Biochemist: How does an antibody grip a sheet where exposed hydrophobic side chains lie among polar and positively charged ones? That is the problem posed by this T9SS type A sorting domain-containing protein from Flavobacteriaceae.

The target is: MKILYLTAFLLVSLWSYGQEKPTAETGPSQEIPNFKLYPNPAYSDVVYITSDYNDTKIITVYDVLGEVVLRDRISTNSLNISRLVPGVYVLQVKERHKSMTRKLVVK

The starting Fv is: VH: EVQLQQSGAELVRPGALVKLSCKASGFSISSYFIHWVKQRPEQGLELIGWILALMGMIIYDPKFQDKASITADTSSNTAYLQLSSLTSEDTAVYYCARGDNDDLGYWGQGTTLTVSS VL: DIKMTQSPSSMSASLGESVTITCKASRDIGQGISWYQQKPWKSPKTLIYYGSDLADGVPSRFSGSGSGQDYSLTISSLESDDTATYYCLQDLNRISTFGSGTKLELK

Predicted structure:
């Protein structure tokens, strides 16, 4: 019983340590607090963009040539990416006068 | 606090080469577009080009493609503008600015370059 | 390459008046326009981004409007501090383009 507890605790600890939980990224005071973009890579027509604010966001997506391929204002946390072909993109978000930049991979 | 601190004024002779610097604080320059903008005396603003180090992207306005070289050093959090074969037409104030989703939200103080014989 | 035609090149107006500065793009730029104020010996300052959104700390007497190819900056209730040069910027393509500037002086 106690040996099984110790084994289960170690396995749970290893499982928790090896499992990268979705944590909000915190950055400098000029960045969006606890910003998340998921899934990345994206395999479907929608990605989710969340933060501590969860407020209206301005989204700009650039291709690797620097051209704007998607620009939108969203009031929800979902971004429709159906017009993006598979590839690598730069995603910029502005929310509450703060900004965040991420690489977006579309599959 | 986001800041862009540019190098000091330069007085150089025609034909010389100069390298201007733009040190960022409060953010990583690798994750944002860093623009270089030229303004000749009593003239408007001209984009020279930009760098996004995250993606290894560097773009020049064709007008400056043979004049300017834009680089960044992420370890020192500093962007650079190198200008070659200087002439009197290169006498200007040069700004760096952080691209911030559809605008140039943060500007350096500018570096005055004077090209004089 | 997108050309921005800004007008007028200069103007004078009285305290308390409203003025409008225009930029015409050579093609549809959607909401990919921003407006800047530059005072002598100073760096430019963002007034408006994403077509009509006020930058942080900018008074609401500044407003941006327009769509397609035709865009305006309106400054209502002019104050002496508004003496400056104003620029539009398009940021749709890989190479952003400034308008030629409008110098505003108060009588």
């Amino acid at each position: 019983m106690k040996i099984l507890y110790l084994t289960a605790f170690l396995l749970v600890s290893l499982w928790s340590y090896g499992q990268e939980k979705p944590t909000a990224e915190t950055g400098p005071s000029q960045e969006i607090p606890n910003f998340k973009l998921y899934p990345n890579p994206a395999y479907s027509d929608v990605v989710y963009i969340t933060s501590d604010y969860n407020d209206t966001k301005i989204i700009t997506v650039y291709d690797v040539l620097g051209e704007v391929v998607l620009r939108d204002r969203i009031s929800t946390n979902s971004l429709n990416i159906s017009r993006l072909v598979p590839g690598v993109y730069v995603l910029q978000v502005k929310e509450r006068h703060k900004s965040m930049t991420r690489k977006l991979v579309v599959k | 606090e986001v800041q862009l601190q540019q190098s000091g004024a330069e007085l150089v002779r025609p034909g010389a080469l100069v390298k201007l610097s733009c040190k960022a604080s409060g953010f990583s320059i690798s994750s944002y577009f860093i623009h270089w903008v030229k303004q000749r005396p009593e003239q408007g603003l001209e984009l020279i080009g930009w760098i996004l180090a995250l993606m290894g992207m560097i773009i020049y306005d064709p007008k400056f493609q043979d004049k300017a070289s834009i680089t960044a050093d992420t370890s020192s959090n500093t962007a650079y503008l190198q200008l070659s074969s200087l002439t009197s037409e290169d006498t200007a104030v040069y700004y760096c600015a952080r691209g911030d989703n559809d605008d140039l939200g943060y500007w350096g103080q500018g570096t005055t370059l004077t090209v004089s014989s | 390459d997108i050309k921005m035609t800004q007008s007028p090149s200069s103007m004078s107006a009285s305290l308390g008046e409203s003025v409008t500065i225009t930029c015409k793009a050579s093609r549809d730029i959607g909401q990919g326009i921003s407006w800047y104020q530059q005072k002598p010996w100073k760096s430019p300052k963002t007034l408006i981004y994403y077509g009509s959104d006020l930058a942080d700390g900018v008074p609401s007497r500044f407003s941006g409007s327009g769509s397609g190819q035709d865009y305006s900056l309106t400054i209502s209730s002019l104050e002496s501090d508004d003496t400056a040069t104003y620029y539009c910027l398009q940021d749709l393509n890989r190479i952003s383009t400034f308008g030629s500037g409008t110098k505003l002086e108060l009588k």

Structural biologist: It has to cover the greasy patches while finding partners for the polar groups it buries. Every structure and binding outcome here comes from computation, not experiment. Numbering is sequential along each chain, without an antibody scheme.

Biochemist: What does heavy-chain Asn101Thr do in CDR-H3?

Structural biologist: It ranks better and becomes the running best. Asparagine hydrogen-bonds to target Ile58, Thr60 and Gln92. Threonine nestles against target Ile58, Gln92, Val93 and Lys94, with hydrogen bonds to Val93, Lys94 and Ser99. Heavy-chain Asp102 takes over the bond to target Thr60, while heavy-chain Arg98 and Asp100 lose theirs to Ser99. A methyl beside a hydroxyl probably suits this mixed surface.

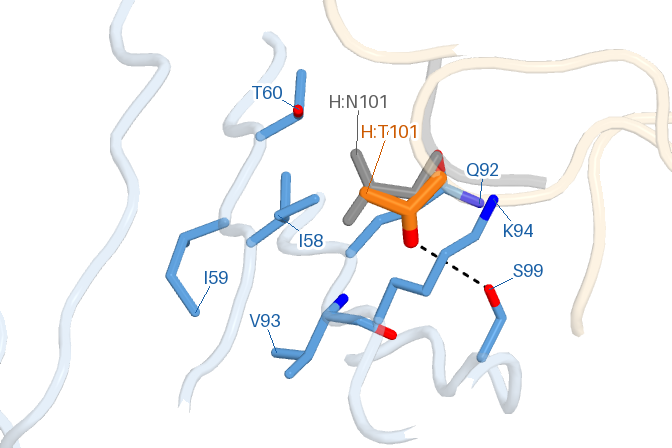
Heavy-chain Asn101Thr, old side chain gray and new orange, with target residues including Ile58, Gln92, Val93, Lys94 and Ser99 in blue. The close-ups each come from a single predicted structure, whose polar contacts are dashed; the description keeps to bonds found in a majority of the models.

Biochemist: And heavy-chain Ser31Asp, in CDR-H1?

Structural biologist: The predicted effect is positive, so it is carried forward. Both residues bond through their backbone to target Thr101, so the contacts don't explain the gain. Attraction to the target's basic residues is one possibility.

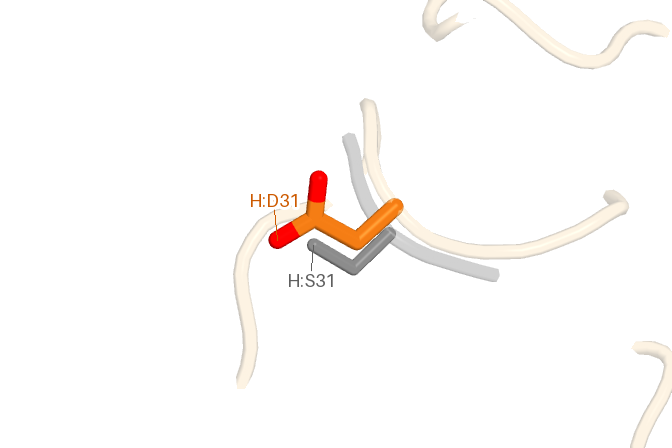
Heavy-chain Ser31Asp in close-up.

Biochemist: What about light-chain Arg94Lys, in CDR-L3?

Structural biologist: It ranks about the same, and arginine stays. Arginine lies along target Leu65, Gly66 and Glu67 and bonds to the Leu65 backbone. Lysine keeps only Gly66, suggesting the extra contacts add little.

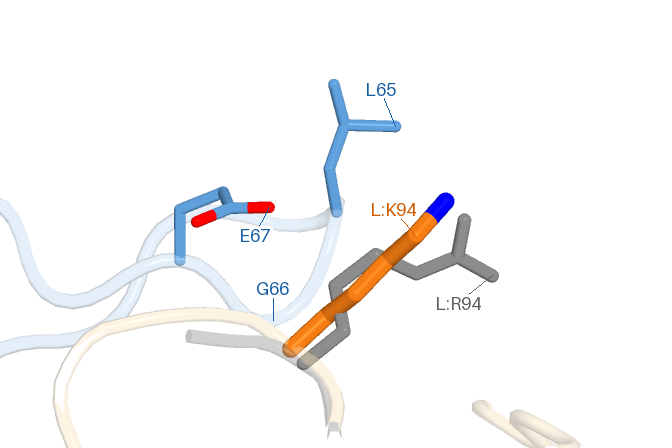
Light-chain Arg94Lys with target Leu65, Gly66 and Glu67.

Biochemist: How does light-chain Gly30Asp fare in CDR-L1?

Structural biologist: It is expected to hurt. Glycine has no stable contact, and aspartate only grazes target Arg71. Meanwhile light-chain Tyr50, Asp91 and Leu92 lose hydrogen bonds to the target, perhaps because the added side chain disturbs neighboring loops.

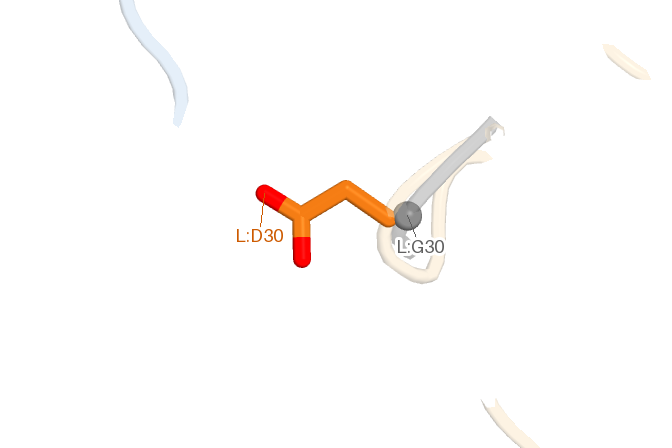
Light-chain Gly30Asp in close-up.

Biochemist: And heavy-chain Gly99Leu, in CDR-H3?

Structural biologist: That variant ranks far worse. Glycine's backbone bonds to target Gln92, but with leucine the antibody cannot be placed reliably. A branched, nonpolar group may fit poorly here, though there are no dependable contacts to show it.

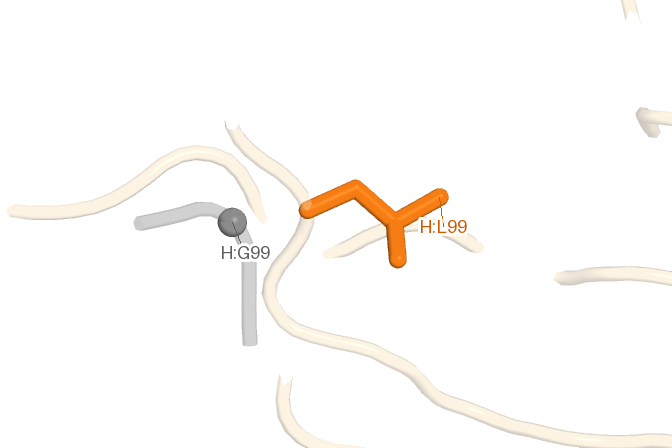
Heavy-chain Gly99Leu, with the variant laid onto the earlier design's pose.

Biochemist: What follows from light-chain Ala55Gly, in CDR-L2?

Structural biologist: The predicted effect is neutral, so alanine remains. Either residue just brushes target His97. Light-chain Tyr49 loses its packing against target Ile58, at no evident cost.

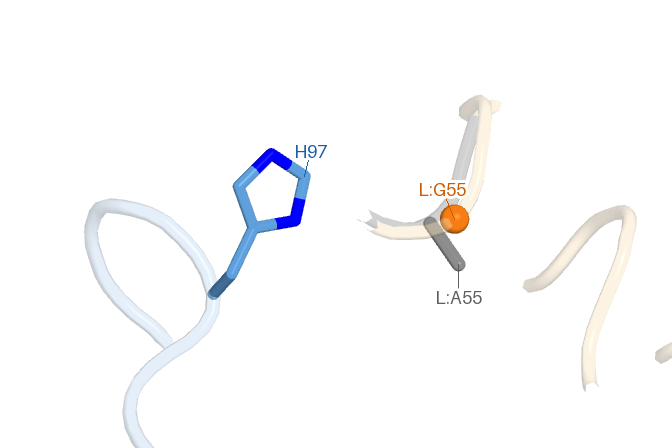
Light-chain Ala55Gly with target His97.

Biochemist: What about heavy-chain Thr101His?

Structural biologist: It is predicted to weaken binding greatly. Threonine's packing and hydrogen bonds give way to glancing contacts with target Thr60, Tyr62 and Gln92, and heavy-chain Gly99 loses its bond to Gln92. The ring seems too large for threonine's niche.

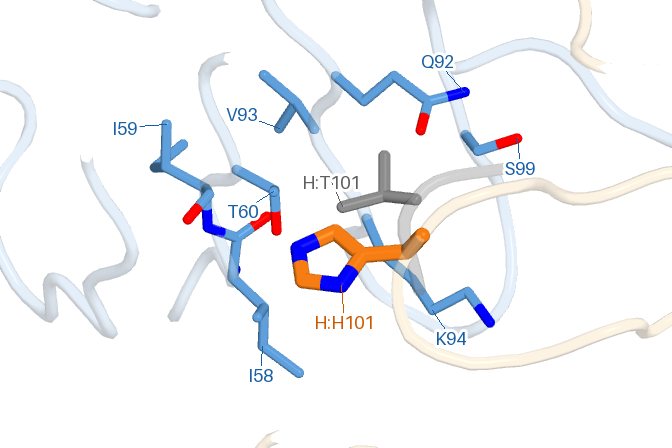
Heavy-chain Thr101His with target residues including Ile58, Thr60, Gln92 and Lys94.

Biochemist: And light-chain Gly32Ala, in CDR-L1?

Structural biologist: It ranks worse. The methyl rests against target Arg71, which glycine hardly reaches, and light-chain Arg94 gains a salt bridge to target Glu67. However, hydrogen bonds to target Thr60, Tyr62 and Arg73 disappear elsewhere. Even one methyl may push polar partners out of alignment.

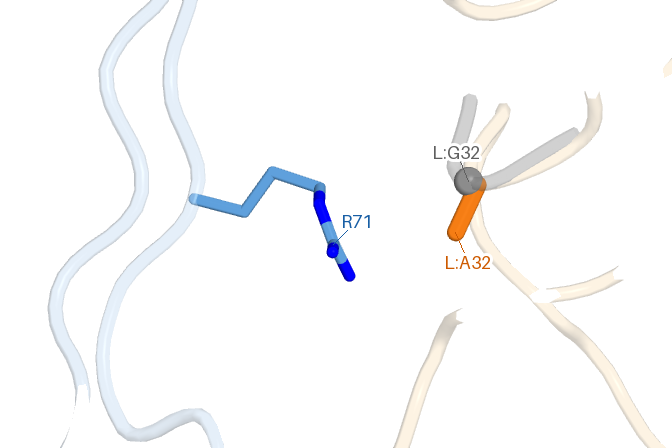
Light-chain Gly32Ala with target Arg71, the old binder laid onto the new pose.

Biochemist: What does light-chain Asp91Ala do in CDR-L3?

Structural biologist: The ranking hardly moves, and aspartate is retained. Alanine keeps the backbone bond to target Arg71 but gives up the salt bridge to it and the hydrogen bond to target Tyr62. Other contacts rearrange, and a new salt bridge from heavy-chain Arg98 to target Glu31 may compensate.

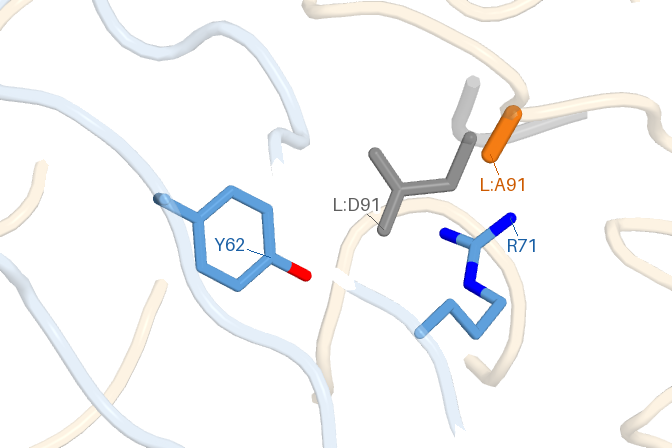
Light-chain Asp91Ala with target Tyr62 and Arg71.

Biochemist: And next door, light-chain Leu92Ile?

Structural biologist: It is expected neither to help nor to hurt, so leucine stays. A backbone-to-backbone bond with target Val68 is replaced by faint contact with Val68 and Arg71. Light-chain Arg94 gains a backbone bond to target Glu67, possibly offsetting that.

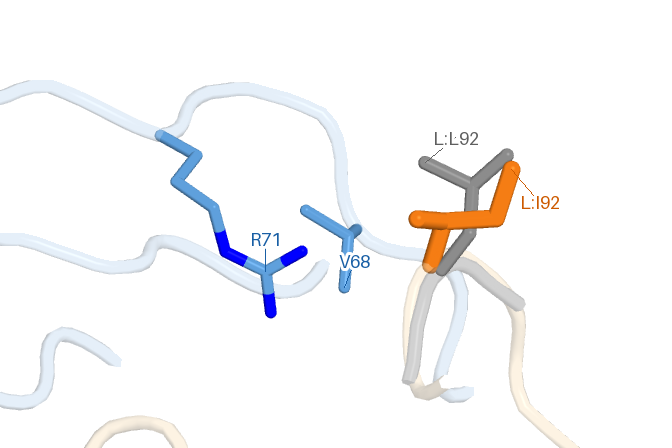
Light-chain Leu92Ile with target Val68 and Arg71, the old binder laid onto the new pose.

Biochemist: How about heavy-chain Leu54Ile, in CDR-H2?

Structural biologist: The predicted effect is negative. Leucine skims target Thr101, Arg102 and Lys103, whereas isoleucine makes no lasting contact. Such light contacts explain little, though branching nearer the backbone might strain the loop.

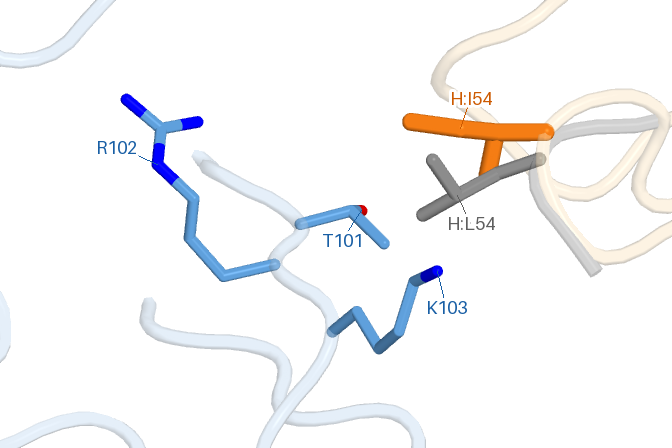
Heavy-chain Leu54Ile with target Thr101, Arg102 and Lys103.

Biochemist: What happens with light-chain Asp91Ser?

Structural biologist: It ranks level with the running best, which stands. Like alanine, serine keeps just the backbone bond to target Arg71, and heavy-chain Arg98 again pairs with target Glu31. Together, the two variants suggest this carboxylate is dispensable.

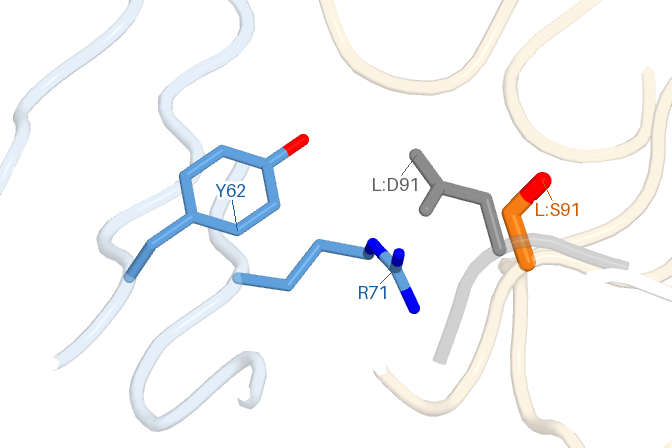
Light-chain Asp91Ser with target Tyr62 and Arg71.

Biochemist: And light-chain Tyr50Asp, in CDR-L2?

Structural biologist: That mutation is expected to hurt badly. Tyrosine lies against target Ile58, Arg71 and Arg73 and bonds to the Arg73 backbone. Aspartate still touches Ile58 and forms salt bridges with both arginines, but heavy-chain Thr101 loses packing with target Val93 and its bonds to Ser99. Charge pairs carry a cost in shedding water, and apparently cannot replace the ring's broad contact.

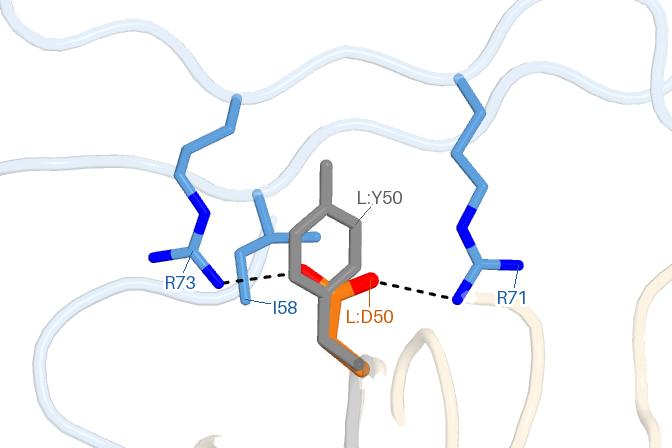
Light-chain Tyr50Asp with target Ile58, Arg71 and Arg73, the old binder laid onto the new pose.

Biochemist: How does heavy-chain Gly99Phe fare?

Structural biologist: It ranks far worse. Glycine's backbone bond to target Gln92 goes, and the ring scarcely meets target Tyr62 and Gln92. Despite some gains elsewhere, heavy-chain Thr101 loses its backbone bonds to target Lys94 and Ser99. As with leucine, nonpolar bulk may unsettle the loop.

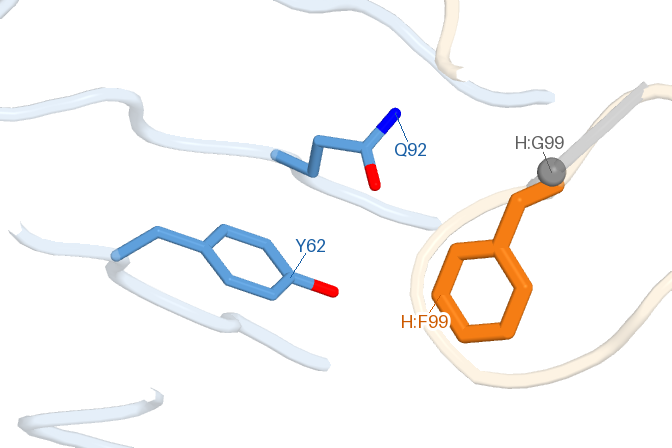
Heavy-chain Gly99Phe with target Tyr62 and Gln92, the old binder laid onto the new pose.

Biochemist: What about heavy-chain Asp100Leu, also in CDR-H3?

Structural biologist: The predicted effect is strongly negative. Aspartate touches only target Ser99, while leucine also reaches Gln92 and Lys94. Yet heavy-chain Gly99 loses its bond to target Gln92, and heavy-chain Thr101 its bond to target Val93. The extra packing seems to come at the neighbors' expense.

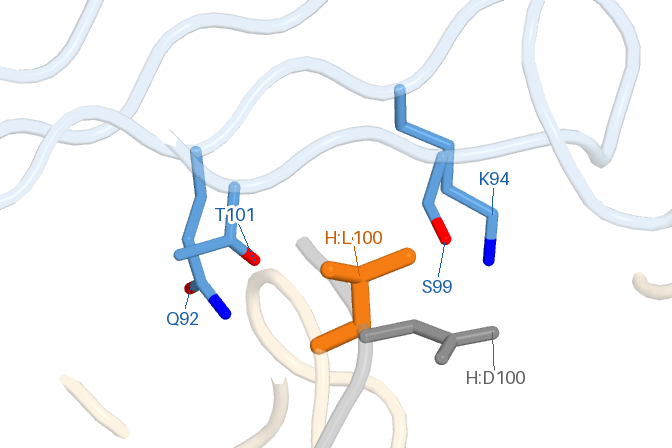
Heavy-chain Asp100Leu with target Gln92, Lys94, Ser99 and Thr101.

Biochemist: And heavy-chain Thr101Tyr?

Structural biologist: It is predicted to weaken binding sharply. No trustworthy arrangement of the complex emerges to compare with threonine's fit against target Gln92, Val93 and Lys94. Given the histidine result, I infer there is too little room for a ring.

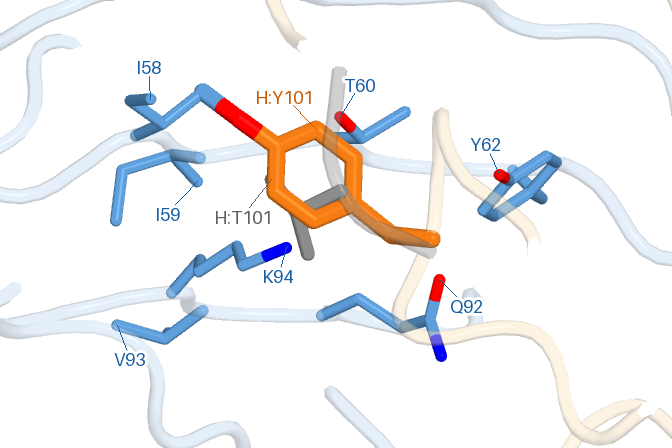
Heavy-chain Thr101Tyr with target residues including Ile58, Tyr62, Gln92 and Lys94.

Biochemist: What does heavy-chain Gly99Arg do?

Structural biologist: It is predicted to strengthen binding and becomes the running best. Arginine keeps the backbone bond to target Gln92 and adds packing and a hydrogen bond with target Tyr62. Heavy-chain Thr101 trades a backbone bond to target Lys94 for one to Tyr62, while light-chain Asp91 loses its own bond to Tyr62. Size alone therefore cannot explain leucine and phenylalanine. A flexible chain with a polar tip probably makes the difference.

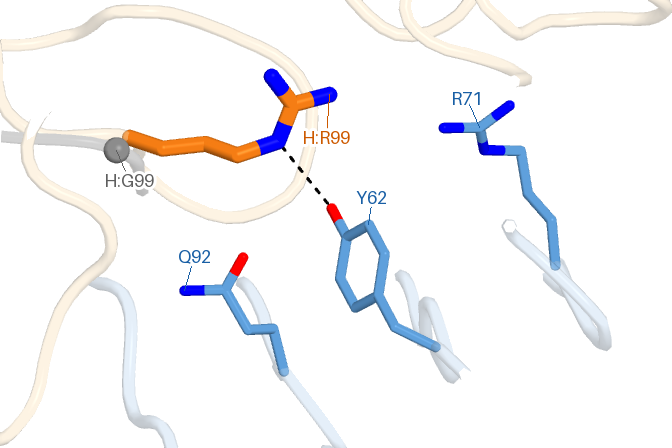
Heavy-chain Gly99Arg with target Tyr62, Arg71 and Gln92.

Biochemist: Which design is best overall?

Structural biologist: The one combining heavy-chain Asn101Thr, Ser31Asp and Gly99Arg. It ranks far better than the start, and its interface is predicted with confidence.

Its sequence is: VH: EVQLQQSGAELVRPGALVKLSCKASGFSISDYFIHWVKQRPEQGLELIGWILALMGMIIYDPKFQDKASITADTSSNTAYLQLSSLTSEDTAVYYCARRDTDDLGYWGQGTTLTVSS VL: DIKMTQSPSSMSASLGESVTITCKASRDIGQGISWYQQKPWKSPKTLIYYGSDLADGVPSRFSGSGSGQDYSLTISSLESDDTATYYCLQDLNRISTFGSGTKLELK

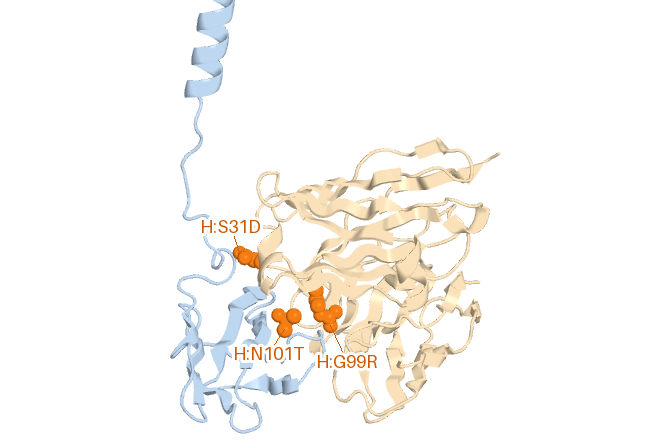
The whole final complex, target pale blue and binder pale orange, with side chains that differ from the start as orange spheres.

Biochemist: So what does this target want from a binder?

Structural biologist: The predictions favor a CDR-H3 hydrogen-bonded to the target's strands. On the heavy chain, that means arginine at 99 reaching target Tyr62, aspartate at 100, and compact threonine at 101, with aspartate at 31 and leucine at 54 preferred in the other loops. On the light chain, they favor tyrosine at 50 against target Arg71 and Arg73, and glycine at 30 and 32. Light-chain 55, 91, 92 and 94 tolerate the mutations tried.

In the model, heavy-chain Phe33, Leu52 and Met55 also cover target Val90, while heavy-chain Asp102, heavy-chain Asp103 and light-chain Asp53 pair with target Arg71, Lys94 and Arg73, respectively. No variant tests those positions.

The predictions disfavor rings at heavy-chain 101, hydrophobic bulk at heavy-chain 99 or 100, and trading the light-chain Tyr50 ring for an acid, even one that makes new salt bridges.